# Substitutions in a helical minibinder against a heme-binding protein

The starting design was an 87-residue minibinder that laid two helices across a heme-binding protein from Actinomycetes. All structures and binding outcomes here were predicted computationally, not measured.

Target sequence: MSTSVTPLTSHDADLLVVAAHRAAETADVKVSVTVLDAGGHLLAFRRDDRAVLISGETSTRKAYTALQLDAPTADLVDAVRPGGPFHTLPTALDRPLLFIAGGVPLHRDGRLIGAIGVGGGAPEQDHQFARAAVEALG

Starting binder sequence: GRERKREIAREIAAAVDAALAELDDRLTEMERIRLKIVRAMIMNVADSPDDAENVEIFRRAFERVKEGGFEEAMEPLLRLLDELARA

Backbone model:
């Protein structure tokens, strides 16, 4: 029996984008932020004017990867390194996955409702900005 | 041992192949990809000496598919993962 949960709204997604950018601005880091719903569809995106161009794509790929695996991409980096059991996973599917810190799944009442991805800073910073956004949404 | 883990992994692979074929377009794209990830990686995890966290990635995949209404198909897979983790 499946139990429904309130989906992530576009309003929630806007709040997440704002909070992640605020955390990045506090650290003087220019980022792109992507928010996906549970189905992998885009709810919100914003690239800082000064963020490197590729950060838009990496933020989206990080969000998608966190959503697919239901784990922060920061927790998955070791699994894909050479010698790890998932070392071939990044290219195993037609849709590439990006195992760089900065993607974080979103849960409500224990259910996966979406994911956020941050790109443009160092991987650890991107992860911290994503986490700050999740905490702010509360 | 390793031979036991490999046998369980082959059972998981076969059951995942069967689920993909049987459930087909009833699965969302996200659910289908979750099962494909398990299928692609299960033998690597069975051969890995440090597999507890790796098995958990697969458990989450089956749980997310189960939550989509596919409990009957996913429960046997979850039990096989428990056996794999203990082997």
């Amino acid at each position: 029996m499946s139990t429904s949960v309130t989906p992530l709204t576009s309003h929630d997604a806007d709040l997440l984008v704002v909070a992640a950018h605020r955390a990045a601005e506090t650290a003087d880091v220019k980022v792109s932020v992507t928010v996906l719903d549970a189905g992998g569809h885009l709810l919100a995106f914003r690239r800082d004017d000064r963020a490197v161009l590729i950060s838009g794509e990496t933020s989206t790929r990080k969000a998608y990867t966190a959503l697919q695996l239901d784990a922060p991409t920061a927790d998955l980096v070791d699994a894909v390194r050479p010698g790890g059991p998932f070392h071939t996973l990044p290219t195993a599917l037609d849709r590439p996955l990006l195992f760089i810190a900065g993607g974080v799944p979103l849960h409500r009442d224990g259910r996966l409702i979406g994911a956020i991805g941050v790109g443009g800073g160092a991987p650890e910073q991107d992860h911290q900005f994503a986490r700050a956004a999740v905490e702010a949404l509360g | 041992g390793r031979e036991r883990k490999r046998e369980i992994a082959r059972e998981i692979a076969a059951a995942v192949d069967a689920a993909l074929a049987e459930l087909d377009d009833r699965l969302t794209e996200m659910e289908r990809i979750r099962l494909k990830i398990v299928r692609a990686m299960i033998m690597n995890v069975a051969d890995s000496p440090d597999d507890a966290e790796n098995v958990e990635i697969f458990r989450r995949a089956f749980e997310r598919v189960k939550e989509g209404g596919f409990e009957e198909a996913m429960e046997p897979l979850l039990r096989l993962l428990d056996e794999l983790a203990r082997a």

On binder helix 2, Met30, Ile33 and Arg34 gathered around target Gln68, while Ile37 sat among target Leu69, Leu89 and Leu93. Farther along, helices 2 and 3 both met the target loop carrying Pro85 and Phe86. Binder Glu29, Arg64 and Glu67 formed salt bridges with target Arg95, Asp70 and Arg111, respectively. Each variant was built on the best design so far, the template, and compared with it.

## 1. Met30Ala

Once Met30Ala was introduced, the binder was predicted to hold the target far more loosely, and the template stayed. The methionine had rested against target Gly39, Tyr64, Leu67 and Gln68. The variant could not be placed reliably, but I suspect a lone methyl group left too much of that surface uncovered.

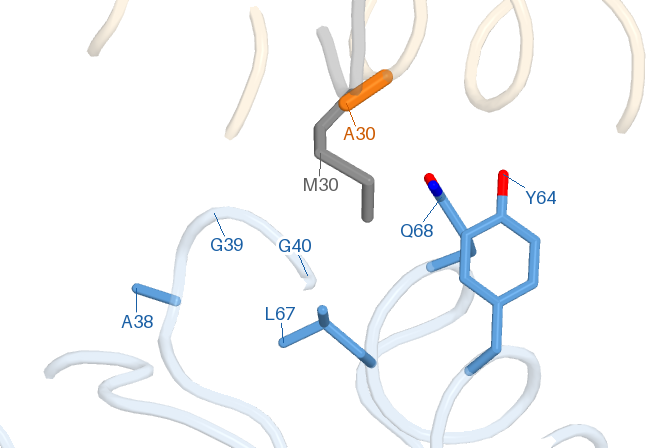
Met30Ala beside target Gly39, Tyr64, Leu67 and Gln68, with the old side chain gray, the new one orange and target residues blue. Only one of the repeated predictions is pictured each time, with dashes for its possible hydrogen bonds; the text follows the consensus of the predictions, so the two can differ.

## 2. Arg34Ser

In the computational screen, Arg34Ser was predicted to weaken binding greatly, and it was dropped. The arginine had hydrogen-bonded to the backbone of target Leu67 and Gln68, near the end of a helix. Serine was probably too short to do likewise, though there was no dependable pose to inspect.

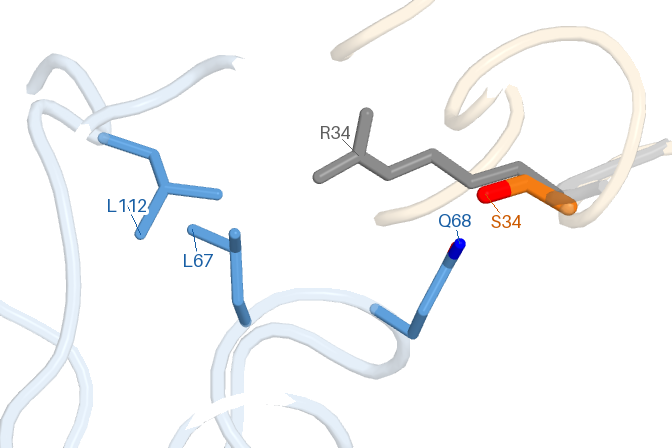
Arg34Ser laid onto the template's pose, near target Leu67 and Gln68.

## 3. Ile33Thr

With Ile33Thr, predicted binding came out far stronger, and this variant became the template. Both side chains lay against target Gln68, so the contacts did not explain the gain. A smaller, hydroxyl-bearing residue may have suited that polar neighbour better in this setting.

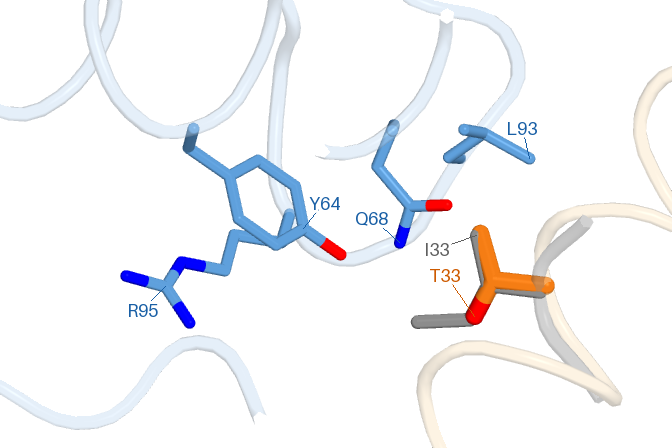
Ile33Thr with target Tyr64, Gln68, Leu93 and Arg95.

## 4. Met41Ser, Glu53Phe and Phe58Leu

My read on Met41Ser, Glu53Phe and Phe58Leu together was a gain in predicted affinity, and all three were carried forward. On helix 3, the glutamate had lacked a steady partner, whereas phenylalanine reached target Asp75 and Leu76. Binder Ser41 and Leu58 both still met target Phe86, although the serine gave up target Leu89, and binder Asn44 and Arg60 each lost hydrogen bonding to target backbone. Smaller side chains may have eased the fit around the target's aromatic ring, but no single substitution could be credited.

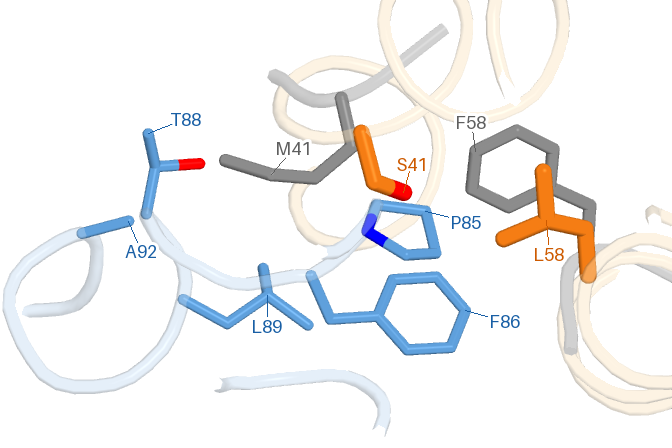
Met41Ser and Phe58Leu around target Pro85, Phe86 and Leu89.

## 5. Val45Ser, Phe53Ile and Glu67Asp

Once Val45Ser, Phe53Ile and Glu67Asp were in place, modelled binding was looser, so none was kept. The serine lost valine's contact with target Phe86, and the isoleucine only grazed target Asp75, while the aspartate stayed against target Arg111. Binder Ile37 also parted from target Leu89, and binder Leu58 from target Phe86, suggesting a general loss of nonpolar packing.

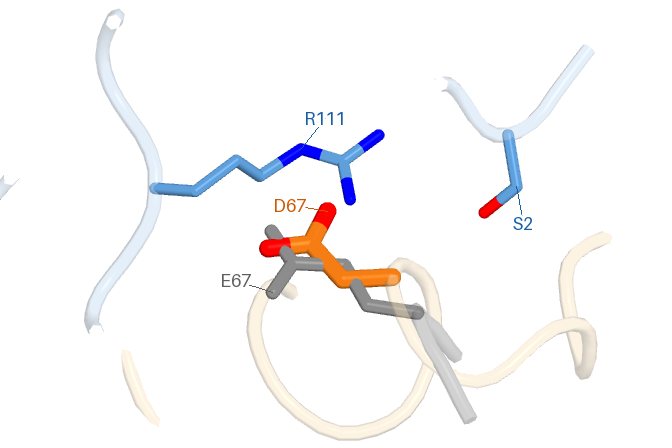
Glu67Asp with target Ser2 and Arg111.

## 6. Asn44Asp and Asn54Gly

The screen predicted that Asn44Asp with Asn54Gly would strengthen binding, and both joined the template. On helix 2, Asn44 had simply leaned on target Pro85. Aspartate kept that contact, added packing against target His87, and hydrogen-bonded to target His87 and Thr88. The glycine, meanwhile, drew away from target Pro85, and binder Phe53 reached target Ala79. A carboxylate is a good acceptor for histidine and threonine, although the room left by glycine may also have mattered.

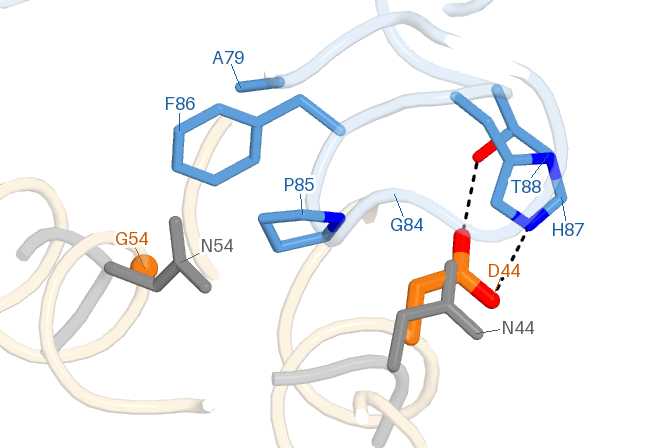
Asn44Asp and Asn54Gly along target Pro85, Phe86, His87 and Thr88.

## 7. Asp51Leu and Phe53Lys

With Asp51Leu and Phe53Lys, computed binding came out about equal to that of the template, which was retained. Binder position 51 had no lasting target contact either way. Lysine merely brushed target Asp75, where phenylalanine had covered target Asp75, Leu76 and Ala79. Either that patch contributed little, or a new hydrogen bond from binder Ser48 to the backbone of target Gly83 compensated.

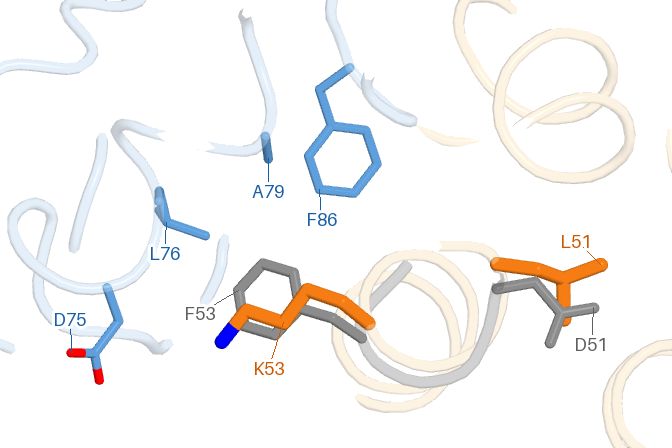
Phe53Lys and Asp51Leu, with target Asp75, Leu76 and Ala79.

## 8. Phe53Ile

I read Phe53Ile alone as making no real difference to predicted affinity, and it was not taken up. Isoleucine held only target Leu76, and binder Ser48 again bonded to the backbone of target Gly83. The aromatic ring thus looked dispensable here, which shifted suspicion in variant 5 toward the other two substitutions, though the template had since changed.

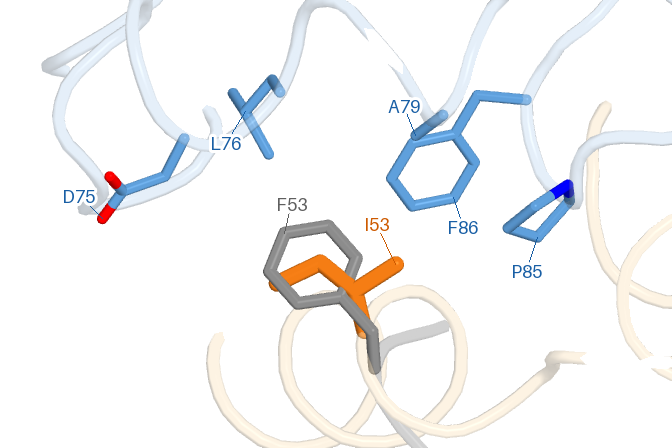
Phe53Ile near target Asp75, Leu76 and Ala79.

## 9. Arg34Glu

Once it carried Arg34Glu, the binder was expected to bind far more loosely, and the arginine stayed. Glutamate hydrogen-bonded to target Gln68 but lost the bonds to the backbone of target Leu67 and Gln68. Binder Ile57 and Arg64 also lost packing, and new polar contacts elsewhere did not make up the difference. I inferred that this site favored a long hydrogen-bond donor, since a carboxylate cannot donate to backbone carbonyls.

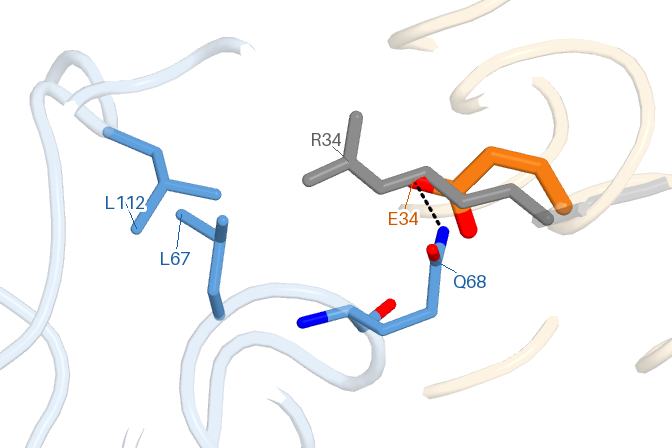
Arg34Glu with target Leu67, Gln68 and Leu112.

## 10. Pro49Leu

In the screen, Pro49Leu was predicted to leave binding essentially unchanged, and the template stood. In the loop between binder helices 2 and 3, proline had only skimmed target Gly83, and leucine found no regular partner. The position seemed too peripheral to matter much.

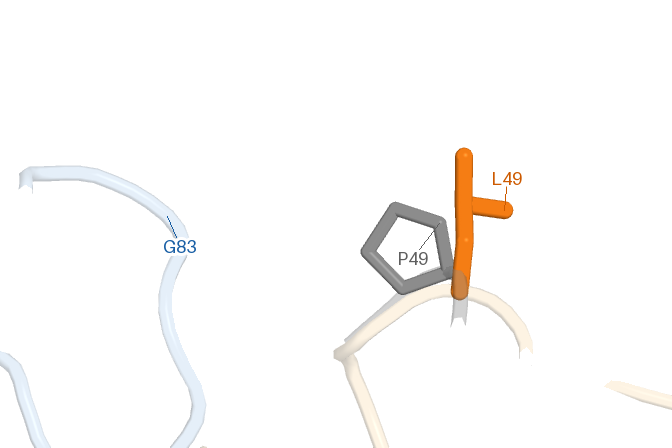
Pro49Leu near target Gly83.

## 11. Met30Val, Thr33Ile and Asp44Asn

With Met30Val, Thr33Ile and Asp44Asn, modelled binding came out roughly level, and none was carried forward. Valine kept target Gly39 but lost target Leu67 and Gln68, while isoleucine still met that glutamine. Asparagine retained the hydrogen bond to target Thr88 but not to target His87. The contacts did not explain why reversing Ile33Thr was tolerated; perhaps threonine's advantage depended on its neighbour at binder position 30.

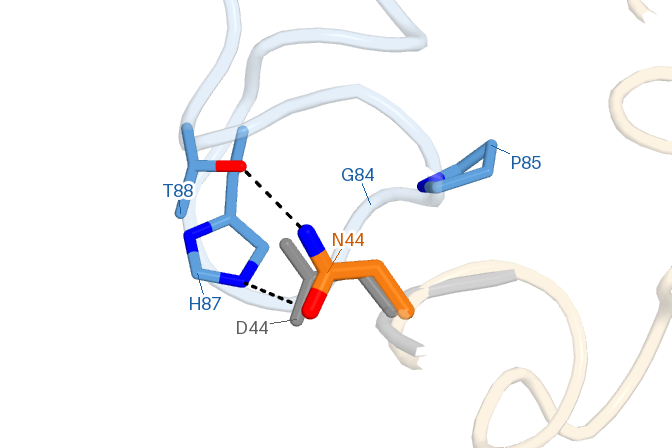
Asp44Asn beside target Pro85, His87 and Thr88.

## 12. Arg34Val, Asp44Trp and Arg64Tyr

My read on Arg34Val, Asp44Trp and Arg64Tyr was a large loss of predicted affinity, and the variant was set aside. No trustworthy pose emerged. The original side chains had supplied, respectively, bonds to the backbone of target Leu67 and Gln68, bonds to target His87 and Thr88, and the salt bridge to target Asp70. Given variants 2 and 9, losing binder Arg34 could have been enough.

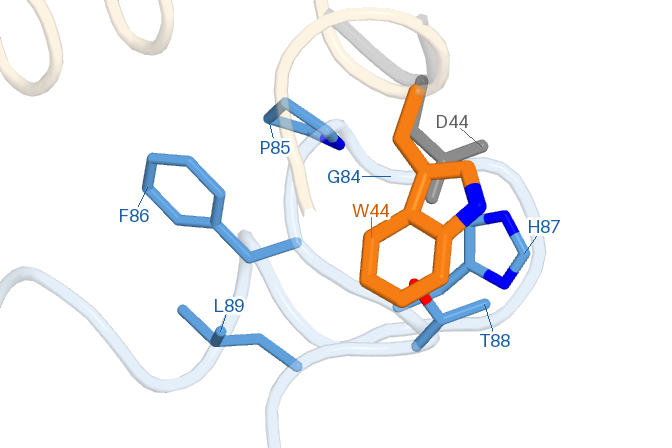
Asp44Trp laid onto the template's pose, near target Pro85, His87 and Thr88.

## 13. Ile57Met

Once Ile57Met was made, the binder was predicted to bind much as before, so isoleucine remained. From helix 3, methionine still touched target Leu76 and Phe86 but missed target Leu69, and binder Phe53 slipped off target Asp75. This hydrophobic patch apparently accepted either a branched or a flexible nonpolar side chain.

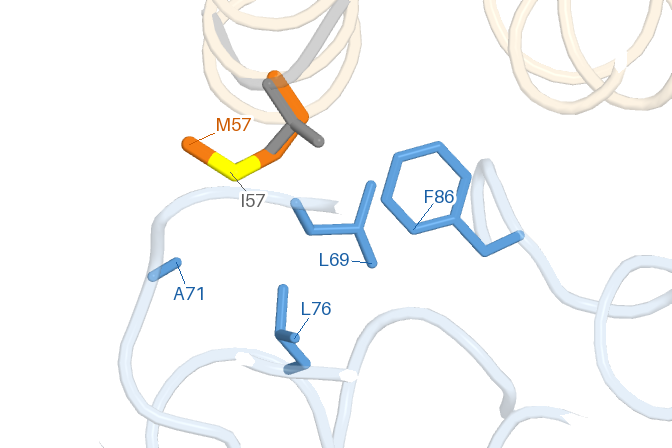
Ile57Met among target Leu69, Leu76 and Phe86.

## 14. Ser41Gly and Arg64Lys

The screen predicted weaker binding for Ser41Gly with Arg64Lys, and neither was kept. Lysine preserved both the salt bridge to target Asp70 and the contact with target Leu112, whereas glycine lost most of serine's contact with target Phe86. I suspected the glycine, which can also destabilize a helix, but neither substitution was tested alone.

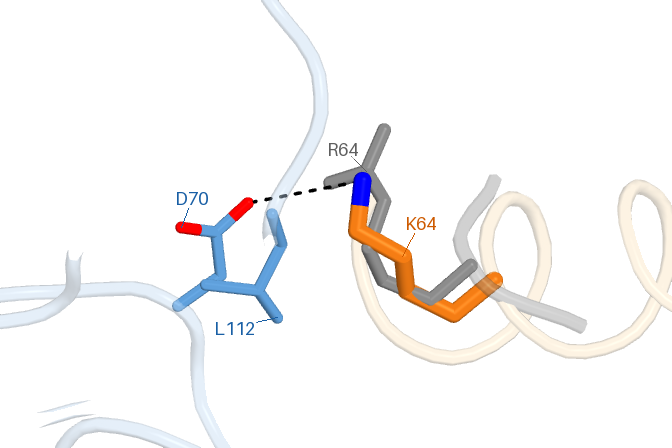
Arg64Lys beside target Asp70 and Leu112.

## 15. Val45Arg

With Val45Arg, computed binding came out weaker than for the template, which kept its valine. Arginine maintained the contact with target Pro85 and added a hydrogen bond to its backbone. Next door, however, binder Asp44 lost its packing against target Pro85 and His87 and its bond to that histidine. The long cationic side chain probably disturbed more than it contributed.

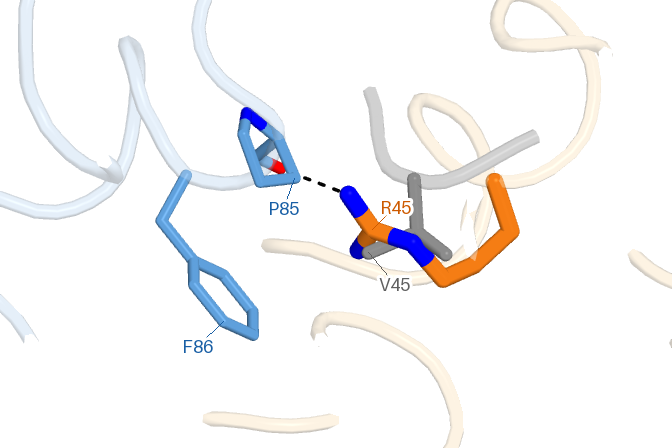
Val45Arg with target Pro85 and Phe86.

## 16. Met30His, Ala40Trp and Asp44Gln

I read Met30His, Ala40Trp and Asp44Gln as a steep fall in predicted affinity, and all were discarded. The contacts offered little explanation. Histidine gave up target Leu67 but hydrogen-bonded to target Gly39 and Gln68. Tryptophan covered target Thr88, Leu89 and Ala92, which alanine had scarcely reached, and glutamine kept aspartate's partners. Binder Arg34 did lose its packing against target Gln68, so the added bulk may have strained the seating of helix 2.

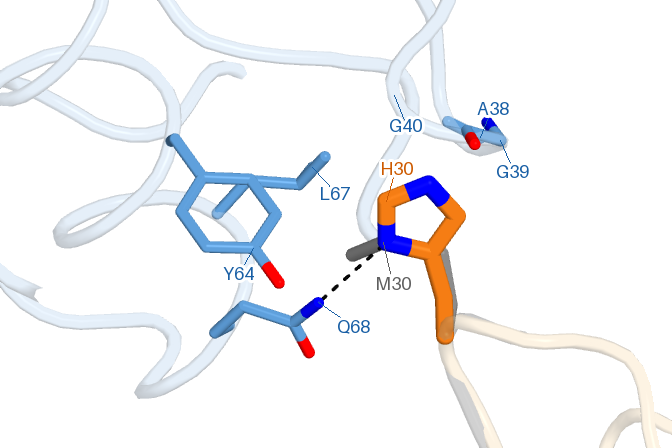
Met30His among target Gly39, Gly40, Tyr64 and Gln68.

## 17. Met30Val, Asp44Asn and Asp51Arg

Once Met30Val, Asp44Asn and Asp51Arg were combined, predicted binding was about the same, and the template held. Valine again touched only target Gly39, asparagine preserved the bonds to target His87 and Thr88, and binder position 51 remained unengaged. Small gains, including binder Ser41 against target Leu89, may have offset valine's shorter reach.

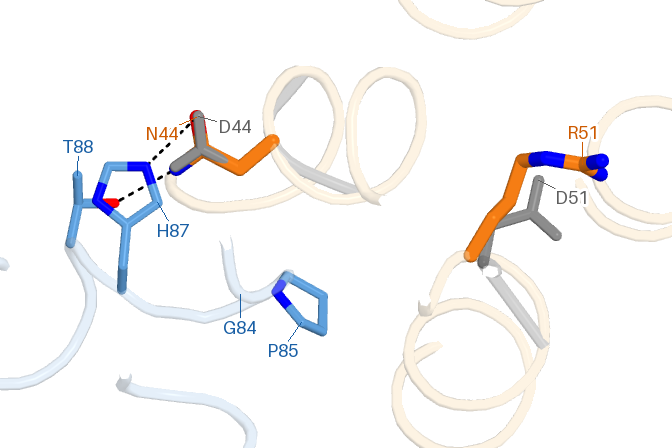
Asp44Asn and Asp51Arg, with target Pro85, His87 and Thr88.

## What the target favored

The best design overall was variant 6, predicted to bind far better than the start. It carried Ile33Thr, Met41Ser, Asn44Asp, Glu53Phe, Asn54Gly and Phe58Leu.

Final binder sequence: GRERKREIAREIAAAVDAALAELDDRLTEMERTRLKIVRASIMDVADSPDDAFGVEILRRAFERVKEGGFEEAMEPLLRLLDELARA

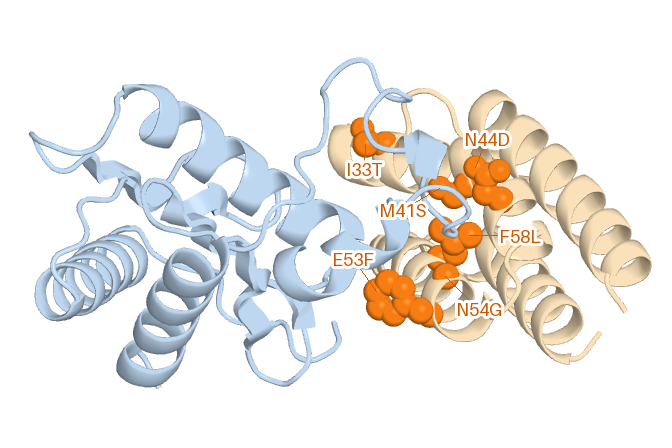
The final complex, with the target pale blue, the binder pale orange and side chains that differ from the start as orange spheres.

The predictions most clearly favored binder Arg34, bonded to the backbone of target Leu67 and Gln68. Nearby, they favored Thr33, at least alongside Met30, and a nonpolar residue larger than alanine at binder position 30. Binder Ile37, Ile57 and Leu58 covered the target's leucines and Phe86, while binder Arg64 and Glu67 paired with target Asp70 and Arg111, although Ile37 was never varied.

Around target Pro85 to Thr88, the preferred binder side chains were compact: Ser41, Val45, Gly54 and a hydrogen-bonding aspartate or asparagine at 44, mostly judged in combination. Binder positions 49, 51 and 53 were permissive. The predictions argued against replacing binder Arg34, placing arginine at 45 and, less certainly, using glycine at 41 or bulky rings at 30 and 40 together, even where these added contacts.